# Reading a minibinder interface, swap by swap

The target is an RCK N-terminal domain-containing protein from Paenibacillus, possibly a single domain of it.

Target sequence: MGTNEYALVTFPNPLAVDFIRTLKYRDIPFALMVNNDRSRQEAIDRGIEHVILVDTTKRKNKAVPEISIGPVYIFEESLTLTCRYLQLCRTWTSKPVYVITQKRHPSAVYTKLGANYVIYTKGKDVSFILQKE

Starting minibinder: GFNVKEIVEELPPFTVIFDLEEEELSLPEKVFKELKKRPDKKFKEVIFVFDGKVIMKLTQETILN

Predicted starting complex, target first:
Amino acid sequence: MGTNEYALVTFPNPLAVDFIRTLKYRDIPFALMVNNDRSRQEAIDRGIEHVILVDTTKRKNKAVPEISIGPVYIFEESLTLTCRYLQLCRTWTSKPVYVITQKRHPSAVYTKLGANYVIYTKGKDVSFILQKE
Amino acid sequence: GFNVKEIVEELPPFTVIFDLEEEELSLPEKVFKELKKRPDKKFKEVIFVFDGKVIMKLTQETILN
């Protein structure tokens, strides 16, 4: 990860909650991305310093983060929302973009929108993603 | 669960990771066998993880050997 870069994690999602605990424990800088005020407030209530609120209801509404974005971890809630996040994040970073999904069907859409990794899981802990070979 | 033929047909040109449950541990061998039937199928990398550890990694090299 480059200097002054923040891992970007979509929120809320139970796997994302466990993942950010690992990021905090390992002193990895991160920001949460949310698409509604309730989730933004929940992130703030959890003490999260960097929370980016985006409008995913409009194709042309482009948020520009004030922090440098490194790797992106999208914890899929719905395919539509995942696609909106992918489209936004590709304009913010050239670093790897991960999609973590609990669904069991492949989707070529992730590839076309710039995902670099797709993780199919039903586990409760995906911190293995942070391990280097 | 997973459909093996669908997985192989839809393999993307990037890394795919399957974090497996115990009842899914037959998936890596099934995917490997199906891929060997398709030597022309291009893909980057398929990784199978169980209990936090990589248990199998498939690449073009592993299929062609």

The site centres on a target strand running from Tyr117 to Thr121. The binder lays its first strand alongside, with Thr15, Ile17 and Asp19 making backbone hydrogen bonds to target Val118 and Tyr120. Around this pairing, binder side chains meet target Ile119 and Phe128 in one patch, Arg104 and Tyr120 in another, and Pro106, Thr111 and Asn116 nearby. All structures and binding outcomes here are computed, not measured.

## Round 1: E21A + K57R

Binder Glu21, in a loop, rests against target Lys122, while Lys57, in the binder's third strand, has no lasting target contact. The pair leaves the predicted hold on the target about as it was.

Neither new residue keeps a contact, suggesting that the touch on Lys122 is dispensable. The starting design remains the running best.

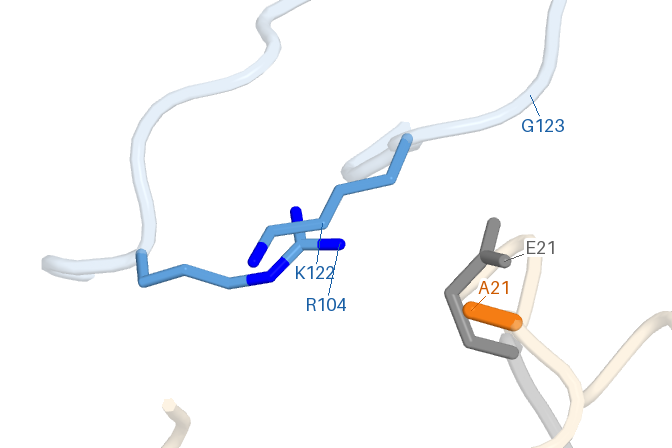
E21A near target Arg104, Lys122 and Gly123, with the old side chain gray, the new one orange and target residues blue. Dashes in these pictures mark polar contacts in a single prediction; the discussion ignores those that don't recur across predictions.

## Round 2: F2W + V49A

Binder Phe2, in the opening loop, lies against target Arg104 and Tyr120, and Val49, in the binder's second strand, meets target Phe128. In the prediction, this variant far outperforms the running best and replaces it.

Trp2 and Ala49 keep the same partners, and binder Thr15 gains a backbone hydrogen bond to target Asn116. Tryptophan's broader ring may cover the arginine and tyrosine better, though this round cannot separate the swaps.

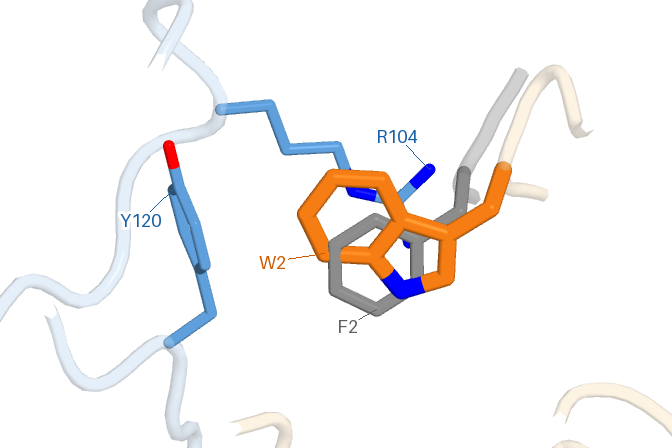
F2W beside target Arg104 and Tyr120.

## Round 3: E10D + T15P

Glu10, in the binder's first helix, touches target Pro106. Binder Thr15 pairs its backbone with target Asn116 and Val118 and leans on Tyr117. Against the running best, the computed result is far worse, and both swaps are dropped.

The variant cannot be placed reliably on the target. Proline lacks an amide hydrogen and fits poorly in paired strands, making T15P the likelier cause.

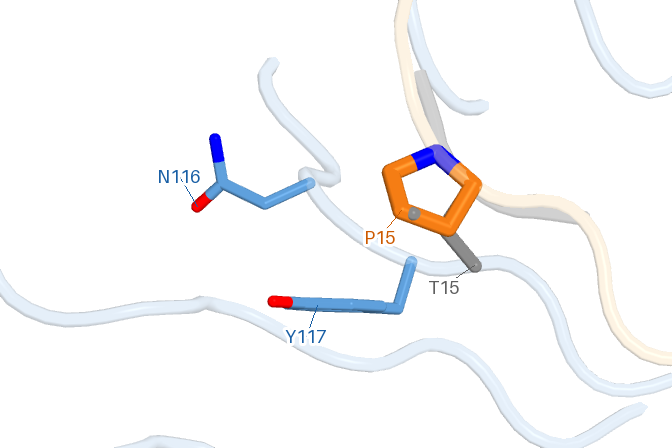
T15P beside target Asn116 and Tyr117.

## Round 4: E21I + E24V

These binder loop glutamates face positive target residues: Glu21 touches Lys122, and Glu24 forms a salt bridge with Arg104. The expectation is that the swaps greatly weaken binding, so neither is kept.

No dependable bound arrangement emerges. Since Glu21 was replaceable in round 1, losing the Glu24 charge is a plausible cause, although branched hydrophobic residues could also distort the loop.

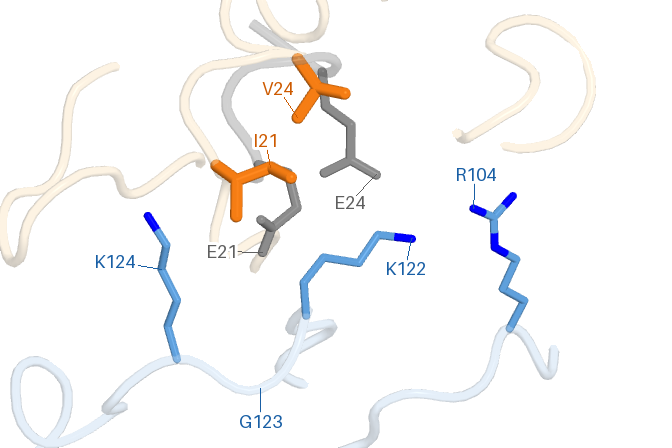
E21I + E24V near target Arg104, Lys122, Gly123 and Lys124.

## Round 5: E10D + A49V

Binder Glu10 sits against target Pro106, and binder Ala49 against target Phe128. Shortening the first and restoring valine at the second is predicted to benefit binding, and both swaps join the running best.

The partners are unchanged. Valine may fill the space beside Phe128 more fully, but aspartate could contribute too. Its presence here adds to the suspicion of proline in round 3.

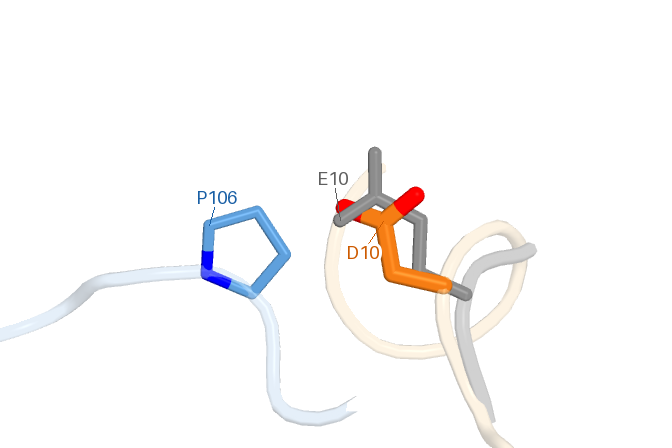
E10D beside target Pro106.

## Round 6: D10F + F14Y

Binder Asp10 touches target Pro106, while Phe14, in the loop before the binder's first strand, meets target Thr111 and Asn116. Adding these swaps should, by prediction, make binding much weaker. The running best stands.

Both new rings retain those partners, and binder Trp2 now reaches Pro106. However, binder Gly1 loses its backbone hydrogen bond to target Arg104, and binder Pro12 leaves target Ser107. The added bulk may displace this end of the binder.

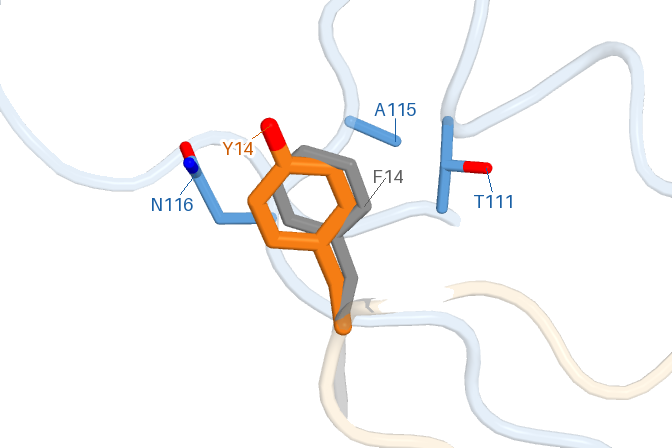
F14Y among target Thr111, Ala115 and Asn116.

## Round 7: W2F

Binder Trp2, which covers target Arg104 and Tyr120, returns to phenylalanine. This leaves the modelled hold looser than that of the running best, so tryptophan stays.

Phe2 touches the same residues, but the hydrogen bond from binder Gly1 to Arg104 disappears. New polar contacts from binder Asp19, Leu20 and Glu21 to target Lys124 apparently do not compensate. This lone swap supports the value of the larger ring.

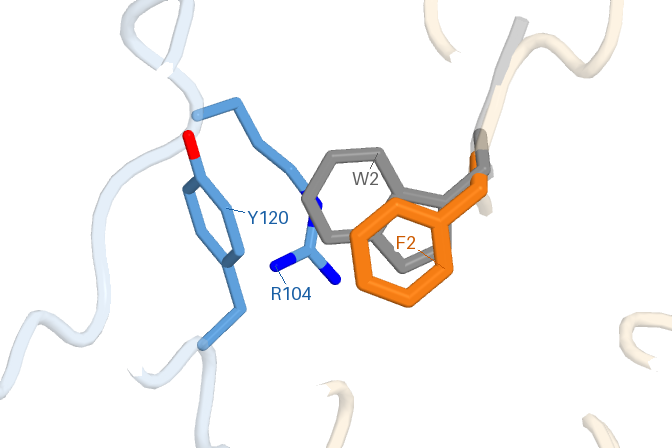
W2F beside target Arg104 and Tyr120.

## Round 8: F14W + E24Q

Binder Phe14 lies on target Thr111 and Asn116, and binder Glu24 pairs its charge with target Arg104. The binder bearing both swaps falls far short of the running best in the prediction and is set aside.

Its position on the target is uncertain. Crowding at position 14, loss of the Glu24 salt bridge, or both could be responsible.

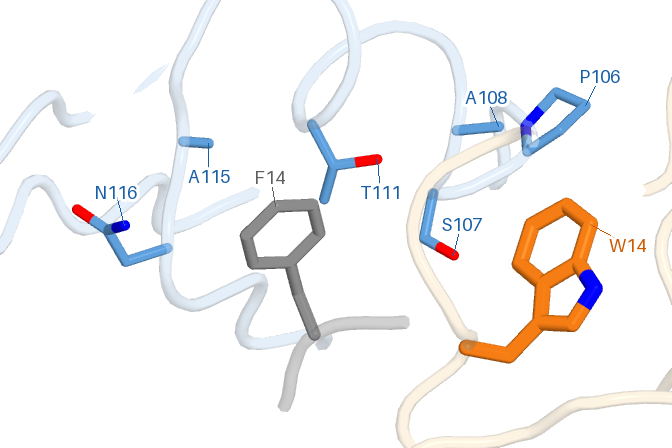
F14W, laid onto the earlier design's pose, near target Pro106, Ser107, Ala108, Thr111, Ala115 and Asn116.

## Round 9: F14K

Binder Phe14, next to target Thr111 and Asn116, now becomes a flexible, charged residue. Compared with the running best, the computed result is better, and Lys14 is carried forward.

Lysine touches the same residues, so the contacts alone do not explain the gain. Its slender chain and water-friendly tip may suit these polar neighbours better than an aromatic ring does.

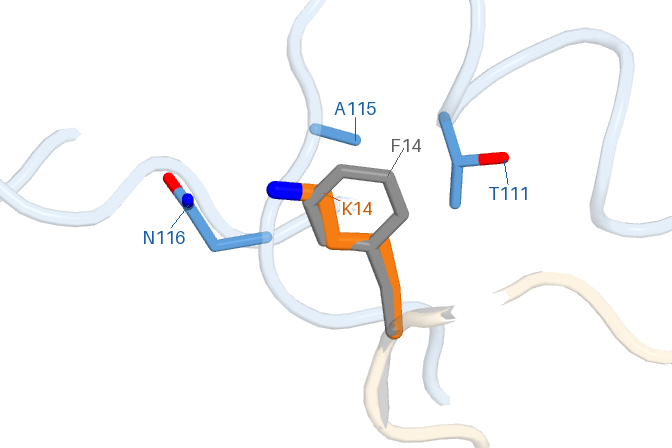
F14K among target Thr111, Ala115 and Asn116.

## Round 10: E21D

In the running best, binder Glu21 touches target Lys122 and forms a salt bridge with Lys124. The expectation is that shortening it leaves binding about unchanged, and Glu21 stays.

Asp21 forms its salt bridge with Lys122 instead. Trading one lysine for another may be an even exchange, consistent with the tolerance seen in round 1.

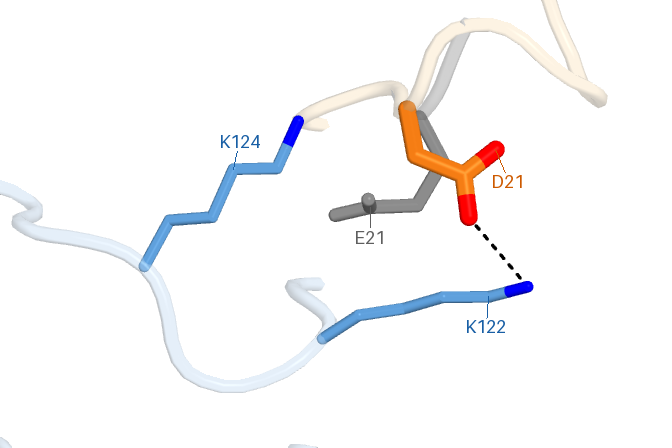
E21D near target Lys122 and Lys124.

## Round 11: I17Y + V49L

Binder Ile17 pairs its backbone with target Val118 and Tyr120 and nestles against Ile119 and Phe128. Binder Val49 also meets Phe128. Enlarging both is predicted to be strongly detrimental to binding, and neither swap is kept.

Those contacts persist, and binder Leu20 gains a hydrogen bond to target Lys124, but binder Thr15 loses its bond to target Asn116. Overfilling the patch may strain the end of the strand pairing.

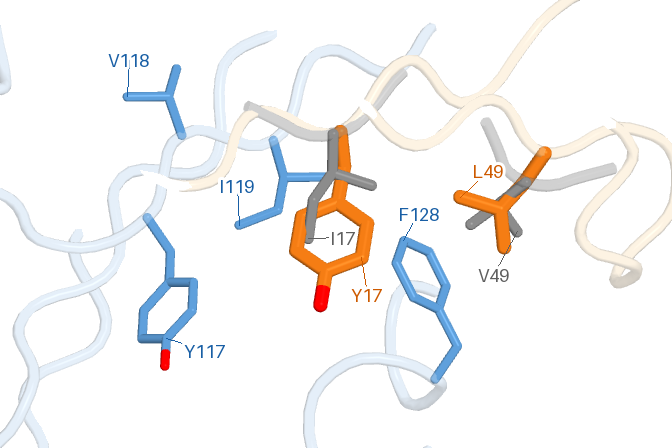
I17Y + V49L with target Tyr117, Val118, Ile119 and Phe128.

## Round 12: F18Y + V49I

Phe18, in the binder's first strand, rests on target Tyr120, and binder Val49 on target Phe128. Adding a hydroxyl to one and a carbon to the other is expected to make binding much weaker. The running best is unchanged.

Both contacts survive, and binder Val16 additionally reaches target Ser107. The contacts do not account for so large a drop, and neither swap can be singled out.

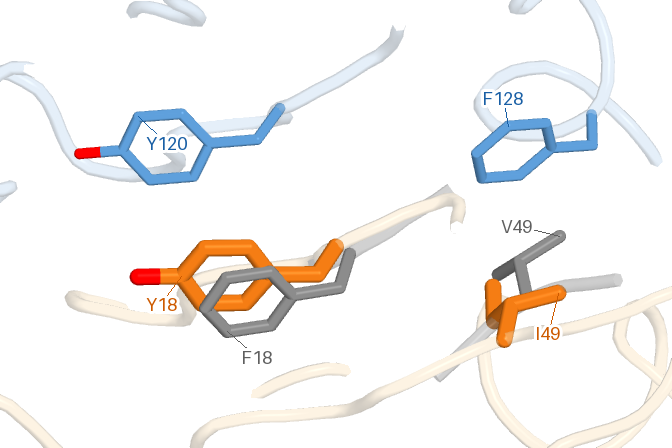
F18Y + V49I with target Tyr120 and Phe128.

## Round 13: D19W + V49Y

Binder Asp19 pairs its backbone with target Tyr120, hydrogen bonds to Thr121, and lies against Thr121 and Phe128. Binder Val49 shares Phe128. The swaps leave the predicted hold far looser, and both are discarded.

Trp19 keeps the backbone pairing and packing and reaches target Lys124, but loses the Thr121 hydrogen bond. Binder Tyr49 and Ile17 both lose Phe128, suggesting that the large rings disrupt this hydrophobic cluster.

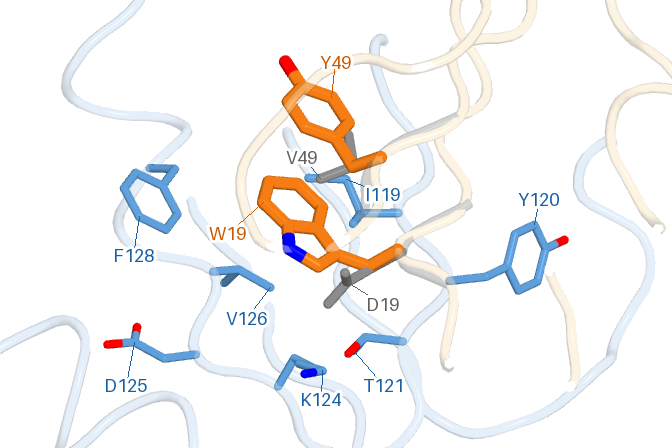
D19W + V49Y with target Ile119, Tyr120, Thr121, Lys124 and Phe128.

## Round 14: L11F

Leu11, in the loop after the binder's first helix, only grazes target Ser107. The binder bearing L11F is predicted to perform much like the running best, which is retained.

Phe11 makes equally faint contact, probably because this position is too peripheral for a ring to add useful packing.

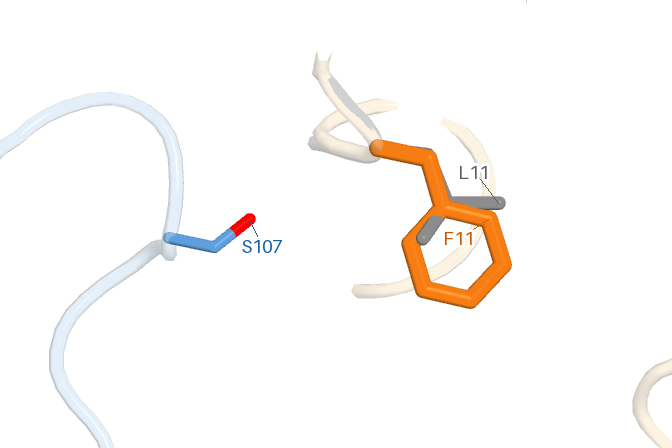
L11F near target Ser107.

## Round 15: I17M + V49Y

Binder Ile17, in the paired strand, touches target Ile119 and shares target Phe128 with binder Val49. Against the running best, the computed result is worse, so neither swap goes forward.

Met17 keeps the backbone bonds and Ile119, but exchanges Phe128 for target Tyr117. Tyr49 does touch Phe128 this time. Compact, branched side chains may fit around that ring better, though the two effects are not separated.

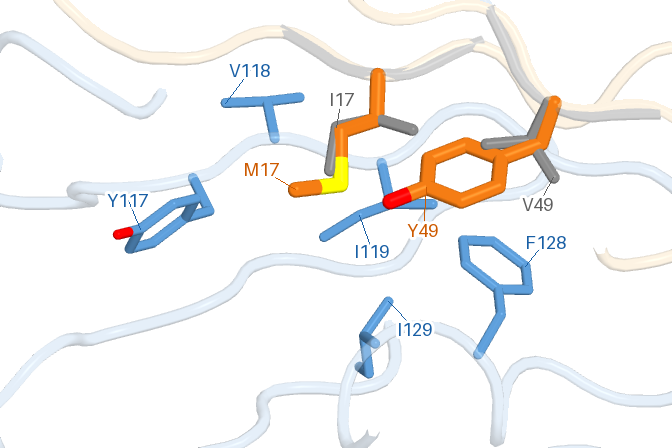
I17M + V49Y with target Tyr117, Val118, Ile119, Phe128 and Ile129.

## Round 16: L11A

Binder Leu11, just brushing target Ser107, is trimmed to alanine. This is expected to make binding essentially no different, and leucine stays.

Ala11 has no persistent target contact. Binder Asp10 gains hydrogen bonds and packing with Ser107 while binder Pro12 loses its contact there, changes that may offset each other.

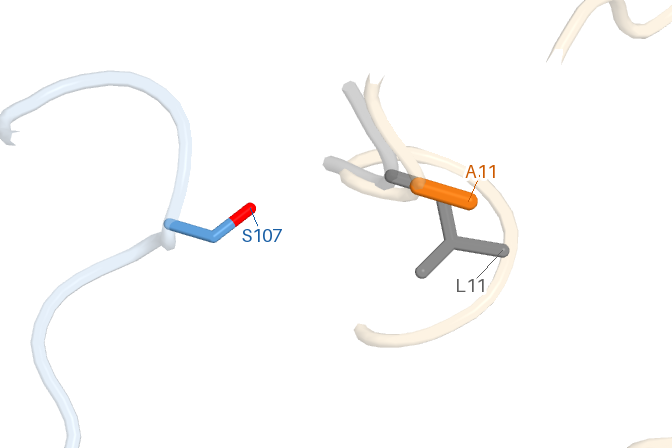
L11A near target Ser107.

## The final design and what the target wants

The overall best is the design from round 9, carrying F2W + E10D + F14K, with Val49 restored. It is predicted to bind far better than the start, and its interface is modelled with confidence.

Final sequence: GWNVKEIVEDLPPKTVIFDLEEEELSLPEKVFKELKKRPDKKFKEVIFVFDGKVIMKLTQETILN

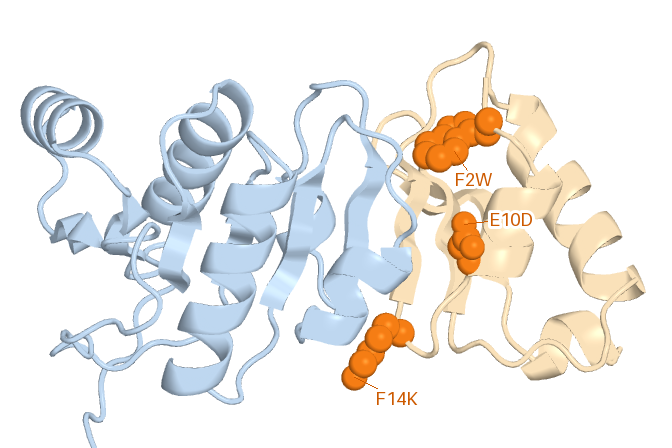
The final complex, with the target pale blue, the binder pale orange and the side chains changed by F2W + E10D + F14K as orange spheres.

The predictions favor a binder strand whose Thr15, Ile17 and Asp19 pair with the backbone of target Asn116, Val118 and Tyr120. Compact hydrophobic side chains at binder positions 17 and 49, isoleucine and valine, suit target Phe128. Binder Val16 and Phe18 cover target Tyr120, while binder Asp19 offers a hydrogen bond to target Thr121.

Around that core, single swaps give the clearest preferences: tryptophan over phenylalanine at binder position 2, against target Arg104 and Tyr120, and lysine over phenylalanine at binder position 14, against target Thr111 and Asn116. Paired swaps more tentatively favor a small acidic residue at binder position 10 and a negative charge at 24, where glutamate bridges to target Arg104 and Lys122. Binder positions 11 and 21 tolerate some variety.

The predictions disfavor variants that put proline in the pairing strand, add bulk around target Phe128, enlarge the ring at binder position 14 or neutralize binder Glu24, although each of these warnings rests on combined swaps.